Student: The target is the Escherichia coli outer-membrane lipoprotein LolB: CSVTTPKGPGKSPDSPQWRQHQQDVRNLNQYQTRGAFAYISDQQKVYARFFWQQTGQDRYRLLLTNPLGSTELELNAQPGNVQLVDNKGQRYTADDAEEMIGKLTGMPIPLNSLRQWILGLPGDATDYKLDDQYRLSEITYSQNGKNWKVVYGGYDTKTQPAMPANMELTDGGQRIKLKMDNWIVK

The starting nanobody, numbered sequentially like the target rather than by an antibody scheme, is: QVQLVETGGGLVQPGGSLRLSCTASGFDLWDLLIRWVRQAPGKGLEWLSGIEEAADSITYADSVKGRFTISRDNAKNTLYLQMNSLQPDDTAVYFCAAILTLYDIFTRTPTEIDYWGQGTQVTVSS

All structures and binding outcomes here are computed predictions, untested by experiment.

The first step changes the binder's Phe27 to Val and Trp30 to Val, both in CDR1. Phe27 rests on LolB's Pro67 and Leu68, and Trp30 on its Ala36, Phe37, Ala38 and Lys177. What happens?

Tutor: The pair is predicted to improve binding and becomes the parent, the design that further replacements build on. Val27 keeps Pro67, Val30 makes no lasting contact, and salt bridges to LolB's Lys45 and Lys179 disappear. These contacts don't explain the gain.

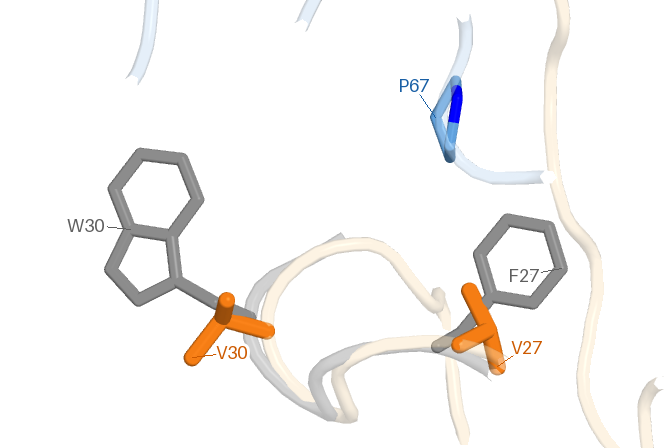
Phe27 to Val and Trp30 to Val with LolB's Pro67, showing old side chains in gray, new ones in orange and target residues in blue. In every panel, a dashed line is a polar contact in that particular model; only those that persist from model to model count as bonds in the text.

Student: What about reverting only Val27 to Phe, where valine touches LolB's Pro67?

Tutor: That is predicted to impair binding. Phe27 finds no stable partner, and the binder's Asp31, Leu100 and Leu102 lose contacts along LolB's Asn66 to Leu68 loop. The bulkier ring may shift how the binder sits there.

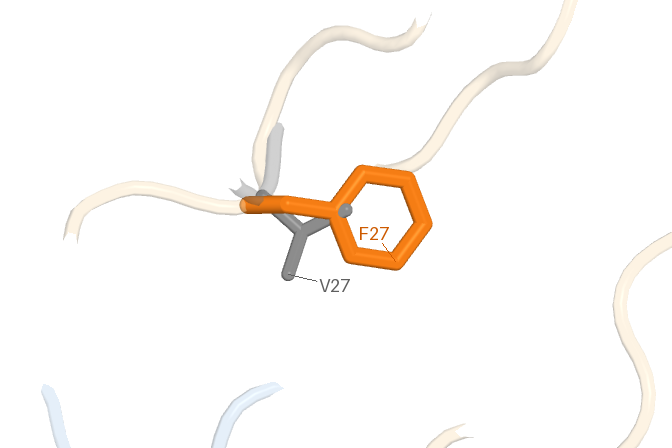
Val27 to Phe, with no target residue near enough to draw.

Student: Suppose Val27 to Phe comes with Glu112 to Asp, at a CDR3 position with no regular target contact?

Tutor: This too is predicted to diminish binding. Neither new residue engages LolB, and the same loop contacts go, so Phe27 could account for the result.

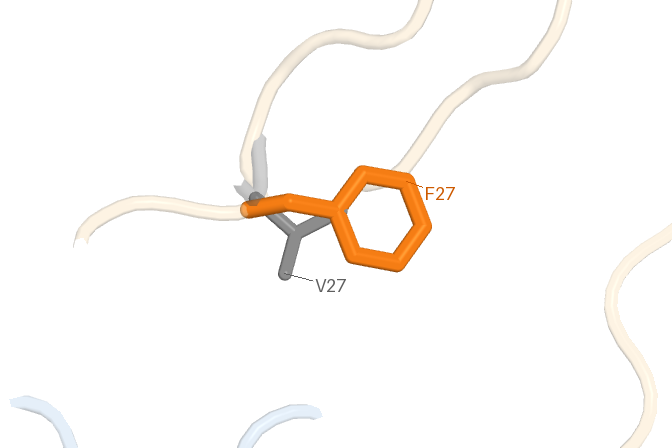
Val27 to Phe, with no LolB residue within drawing range.

Student: And Val27 to Phe with Asp31 to Phe? Both old residues touch LolB's Pro67.

Tutor: The combination is predicted to impair binding. Phe31 lies against LolB's Ala36, Ala38, Tyr47 and Lys177, while Phe27 only grazes Pro67. Any benefit at position 31 may be masked by Phe27.

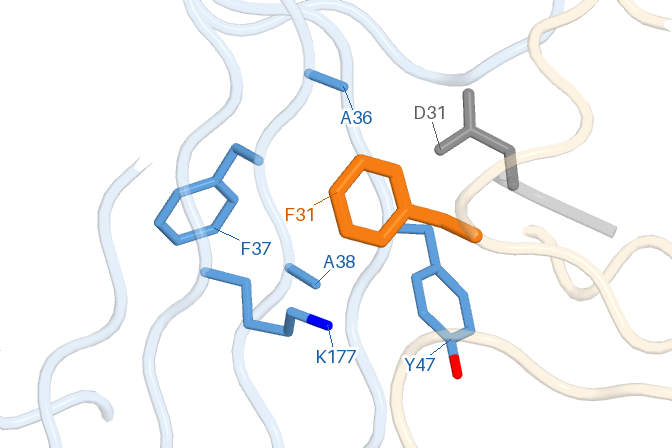
Asp31 to Phe beside LolB's Ala36, Ala38, Tyr47 and Lys177.

Student: How about Val27 to Phe with Leu29 to Met? Leu29, also in CDR1, has no consistent partner on LolB.

Tutor: They are predicted to diminish binding sharply. Phe27 does reach LolB's Pro67, but the binder's Asp31 and Leu100 leave that loop. Met29 stays off the target, so it may act through the shape of CDR1.

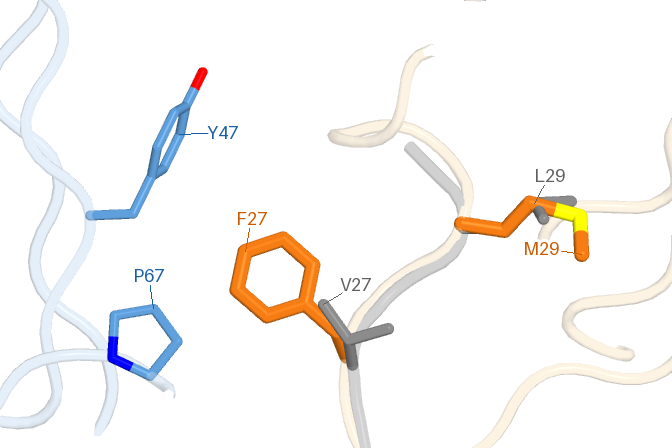
Val27 to Phe and Leu29 to Met, with LolB's Tyr47 and Pro67.

Student: Next come Asp31 to Tyr and, in CDR3, Tyr103 to Thr. Asp31 meets LolB's Pro67, and Tyr103 its Lys45 and Val46.

Tutor: Predicted binding is about unchanged, so the parent stays. Tyr31 spreads over LolB's Ala36, Tyr47, Ala48, Arg49 and Pro67, adding hydrogen bonds to the target backbone. Thr103 keeps Val46 and hydrogen-bonds to the backbone of Lys45. Both replacements could be neutral, or they could cancel.

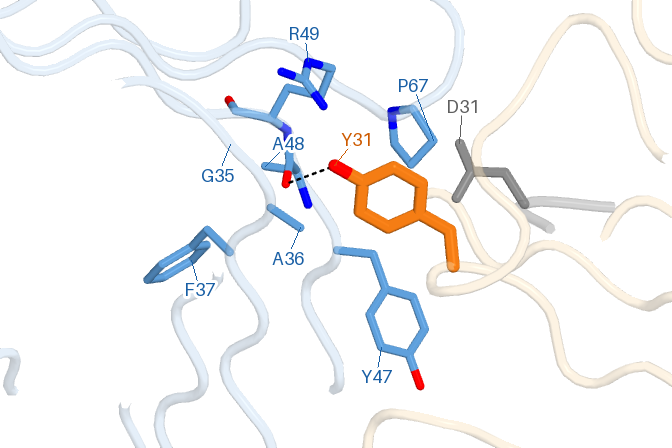
Asp31 to Tyr among LolB's Ala36, Tyr47, Ala48, Arg49 and Pro67.

Student: What does Phe106 to Asn do? This CDR3 ring sits among LolB's Leu73, Leu84, Asp86, Asn87, Leu104 and Thr105.

Tutor: It is predicted to impair binding. Asn106 hydrogen-bonds to LolB's Asn87 and the backbone of its Glu72, but abandons the leucines. Polar bonds seem a poor exchange for filling a largely hydrophobic pocket.

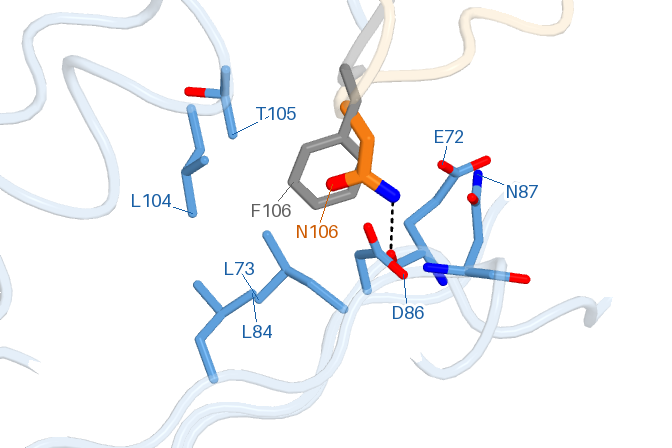
Phe106 to Asn amid LolB's Glu72, Leu73, Leu84, Asn87 and Leu104.

Student: What of Tyr103 to Asp with Ile105 to Lys? Tyr103 lies on LolB's Lys45 and Val46, and Ile105 on its Val46, Glu72, Leu73 and Thr105.

Tutor: This step is predicted to impair binding severely. The binder cannot be placed reliably, so its new contacts are unknown. Burying charge beside valine and leucine is plausibly costly, though neither replacement can be singled out.

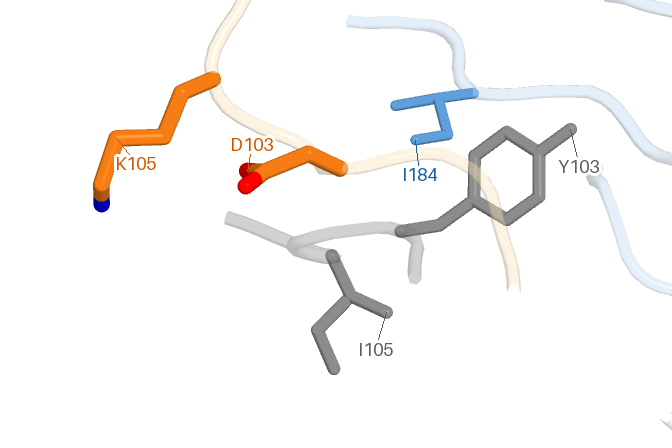
Tyr103 to Asp and Ile105 to Lys, with LolB's Ile184.

Student: And Phe106 to His with Arg108 to Ser? Phe106 fills the leucine pocket, while Arg108 touches LolB's Gln44 and Thr105, hydrogen-bonding to the latter's backbone.

Tutor: Together they are predicted to diminish binding greatly. His106 hydrogen-bonds to the target backbone at Glu72 and Leu104 but no longer packs against the leucines. Ser108 bonds to Gln44 and loses Thr105. Lost hydrophobic packing probably contributes again.

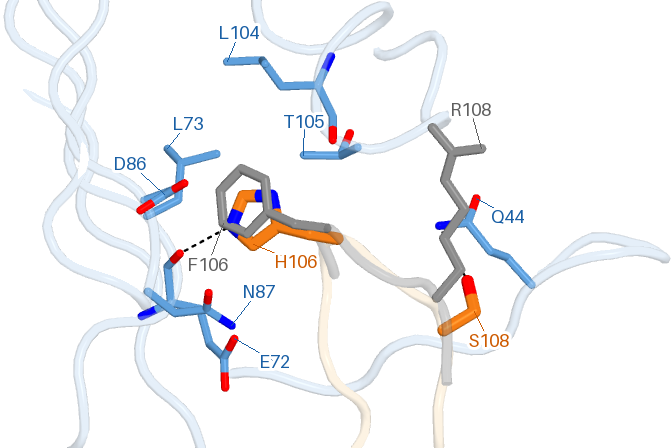
Phe106 to His and Arg108 to Ser near LolB's Gln44, Glu72, Leu104 and Thr105.

Student: What if Val27 to Phe, beside LolB's Pro67, accompanies Tyr103 to Phe, beside its Lys45 and Val46?

Tutor: That is predicted to impair binding. Phe103 leans on LolB's Gln44 and Lys45, Phe27 has no firm contact, and the binder's Asp31 and Leu100 come off the Pro67 loop. This resembles Phe27 alone, so it says little about the tyrosine hydroxyl.

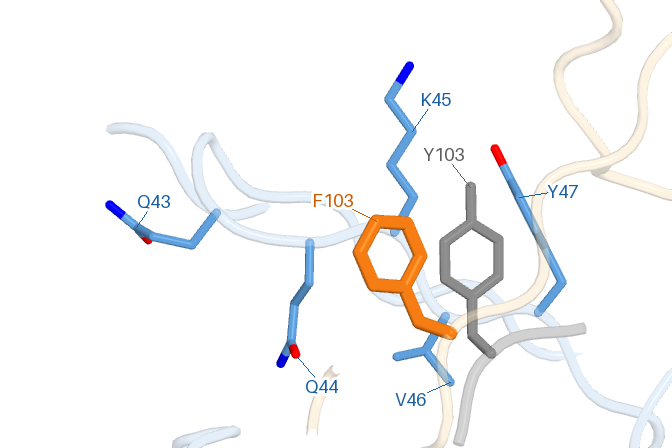
Tyr103 to Phe alongside LolB's Gln44, Lys45 and Val46.

Student: Then Leu100 to Ile with Tyr103 to Gln? Leu100 covers LolB's Pro67 and Leu68, and Tyr103 its Lys45 and Val46.

Tutor: These are predicted to diminish binding markedly. Ile100 merely brushes Leu68, and Gln103 retains only Val46. Isoleucine branches closer to the backbone and may fit the loop poorly, but its effect isn't isolated.

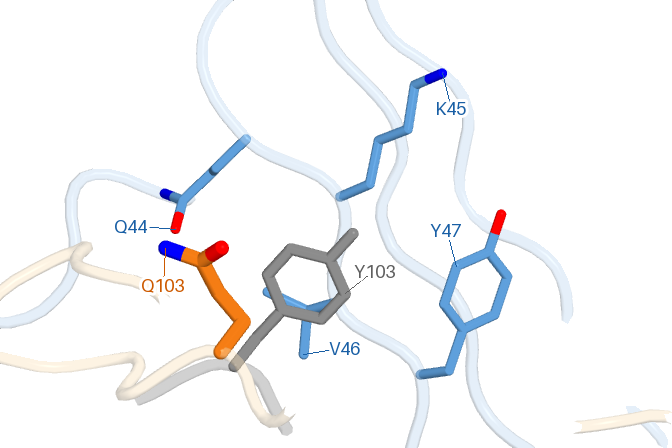
Tyr103 to Gln next to LolB's Gln44, Lys45, Val46 and Tyr47.

Student: How do Asp31 to Phe and Glu112 to Asn fare? Asp31 touches LolB's Pro67, while Glu112 has no steady partner there.

Tutor: They are predicted to boost binding slightly, and both join Val27 and Val30 in the new parent. Phe31 keeps Pro67 and adds LolB's Ala36, Tyr47, Ala48 and Arg49, while the binder's Asp28 gains a salt bridge to Arg49. A ring plausibly suits this partly nonpolar surface, though Asn112, still off the target, might contribute indirectly.

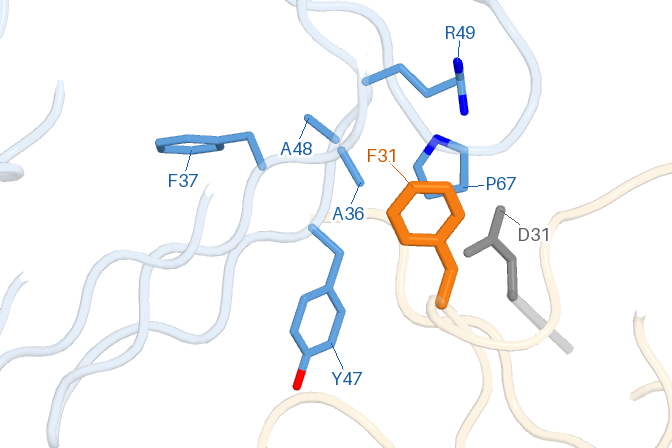
Asp31 to Phe against LolB's Ala36, Tyr47, Ala48, Arg49 and Pro67.

Student: From there, what about Leu102 to Lys and Tyr103 to Asn? Leu102 lies along LolB's Asn66, Pro67 and Leu68. Tyr103 now touches its Val46 and hydrogen-bonds to its Gln44.

Tutor: The pair is predicted to impair binding heavily. Lys102 hardly reaches the loop, and Asn103 keeps Val46 but trades Gln44 for a bond to the target backbone at Lys45. The proline and leucine probably favor a nonpolar neighbor, although either replacement could be responsible.

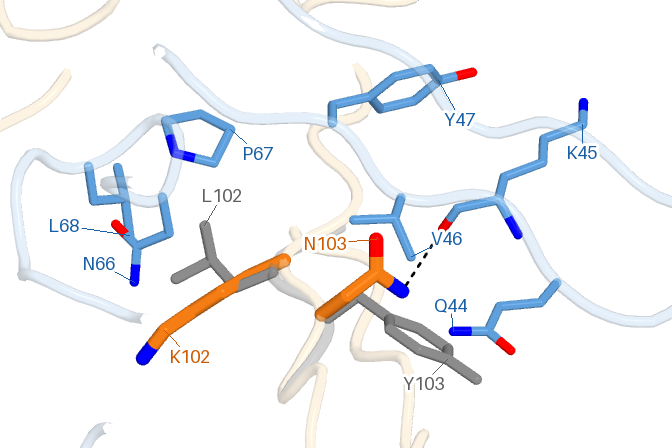
Leu102 to Lys and Tyr103 to Asn, with LolB's Lys45, Val46, Asn66, Pro67 and Leu68.

Student: And Ala55 to Tyr, in CDR2, with Tyr103 to Gln? Ala55 just skims LolB's Arg175, and Tyr103 holds its Gln44 and Val46.

Tutor: Binding is predicted to stay much the same, and neither is kept. Tyr55 reaches LolB's Ile40 and hydrogen-bonds to its Lys45. Gln103 still touches Gln44 and Val46, without the hydrogen bond. Position 103 can apparently do without a ring, at least in this company.

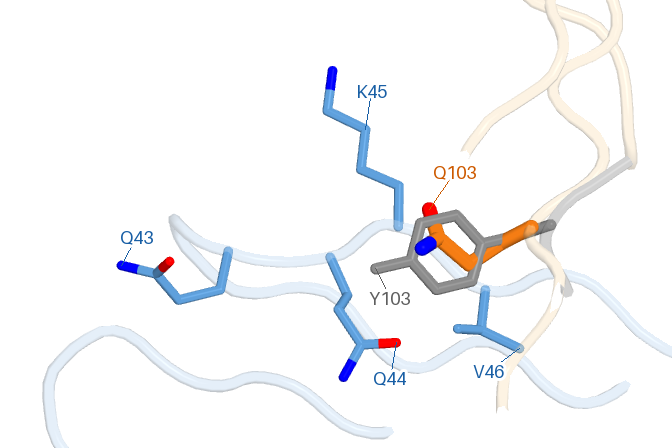
Tyr103 to Gln by LolB's Gln43, Gln44, Lys45 and Val46.

Student: What follows from Ala54 to Tyr and Ile105 to Thr? Ala54 touches LolB's Tyr47 and bonds through its own backbone to target Lys177. Ile105 nestles among LolB's Val46, Leu73, Thr105 and Met107.

Tutor: Predicted binding holds roughly level, so the parent remains. Tyr54 covers LolB's Ala38, Tyr47 and Lys177. The binder's new threonine gives up Val46 and Leu73 but hydrogen-bonds to target Glu72. Gains and losses may balance.

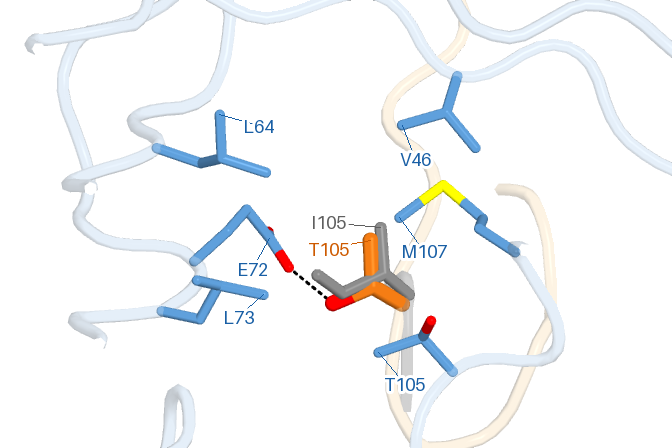
Binder Ile105 to Thr among LolB's Val46, Glu72, Leu73, Thr105 and Met107.

Student: What about Phe106 to Glu with Arg108 to Thr? The ring occupies the leucine pocket, and the arginine hydrogen-bonds to LolB's backbone at Lys103 and Thr105.

Tutor: This is predicted to diminish binding drastically, and no trustworthy arrangement of the complex emerges. A carboxylate would likely be unwelcome among leucines and beside LolB's Asp86, and threonine may be too short to replace arginine's bonds.

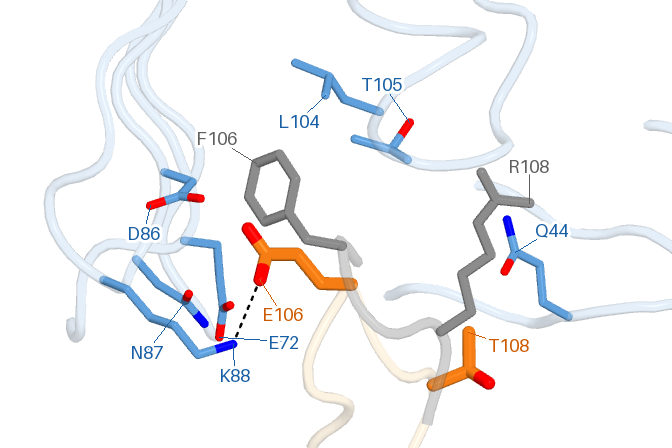
Phe106 to Glu and Arg108 to Thr, with LolB's Asp86, Asn87, Leu104 and Thr105.

Student: And Val30 to Trp by itself? The valine makes no persistent contact with LolB.

Tutor: Restoring tryptophan is predicted to improve binding, and it is kept. Trp30 spans LolB's Ala36, Phe37, Ala38, Lys177 and Lys179, probably covering strand surface that valine cannot reach. This suggests the first step's gain comes from Val27, despite the loss of Trp30.

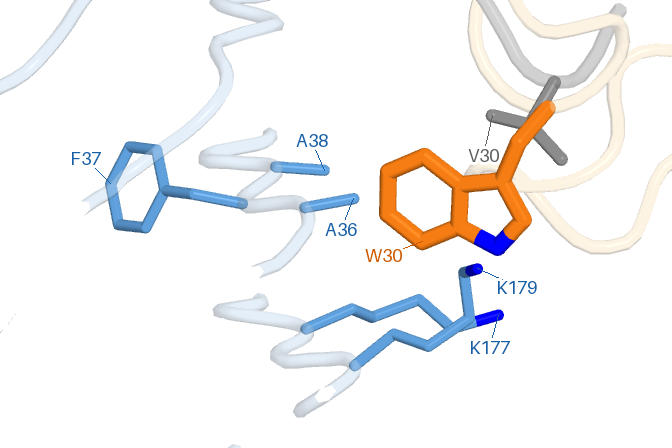
Val30 to Trp over LolB's Ala36, Phe37, Ala38, Lys177 and Lys179.

Student: Which design is best overall?

Tutor: This last one, which is predicted to improve binding greatly over the start. It carries Phe27 to Val, Asp31 to Phe and Glu112 to Asn: QVQLVETGGGLVQPGGSLRLSCTASGVDLWFLLIRWVRQAPGKGLEWLSGIEEAADSITYADSVKGRFTISRDNAKNTLYLQMNSLQPDDTAVYFCAAILTLYDIFTRTPTNIDYWGQGTQVTVSS

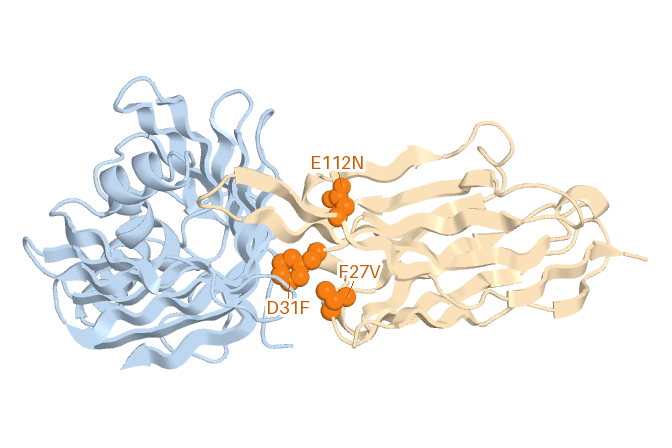
The final complex, with LolB in pale blue, the binder in pale orange and side chains that differ from the start as orange spheres.

Student: So what does LolB want from a binder?

Tutor: In CDR1, the predictions favor compact valine at 27, tryptophan at 30 across the target's strands and, less certainly, phenylalanine at 31 by LolB's Tyr47. In CDR3, they favor phenylalanine at 106 in the leucine pocket. Paired steps also support leucines at 100 and 102 against LolB's Pro67 and Leu68, and arginine at 108 reaching its backbone. The binder's Asp28, Glu52 and Asp56 form modelled salt bridges to basic target residues, but no step tests them.

Binder positions 54, 55, 103 and 105 appear to tolerate some uncharged alternatives, without net gain. The predictions argue against phenylalanine at 27, polar residues at 106 and, on evidence from pairs alone, new charges at 102, 103 or 105.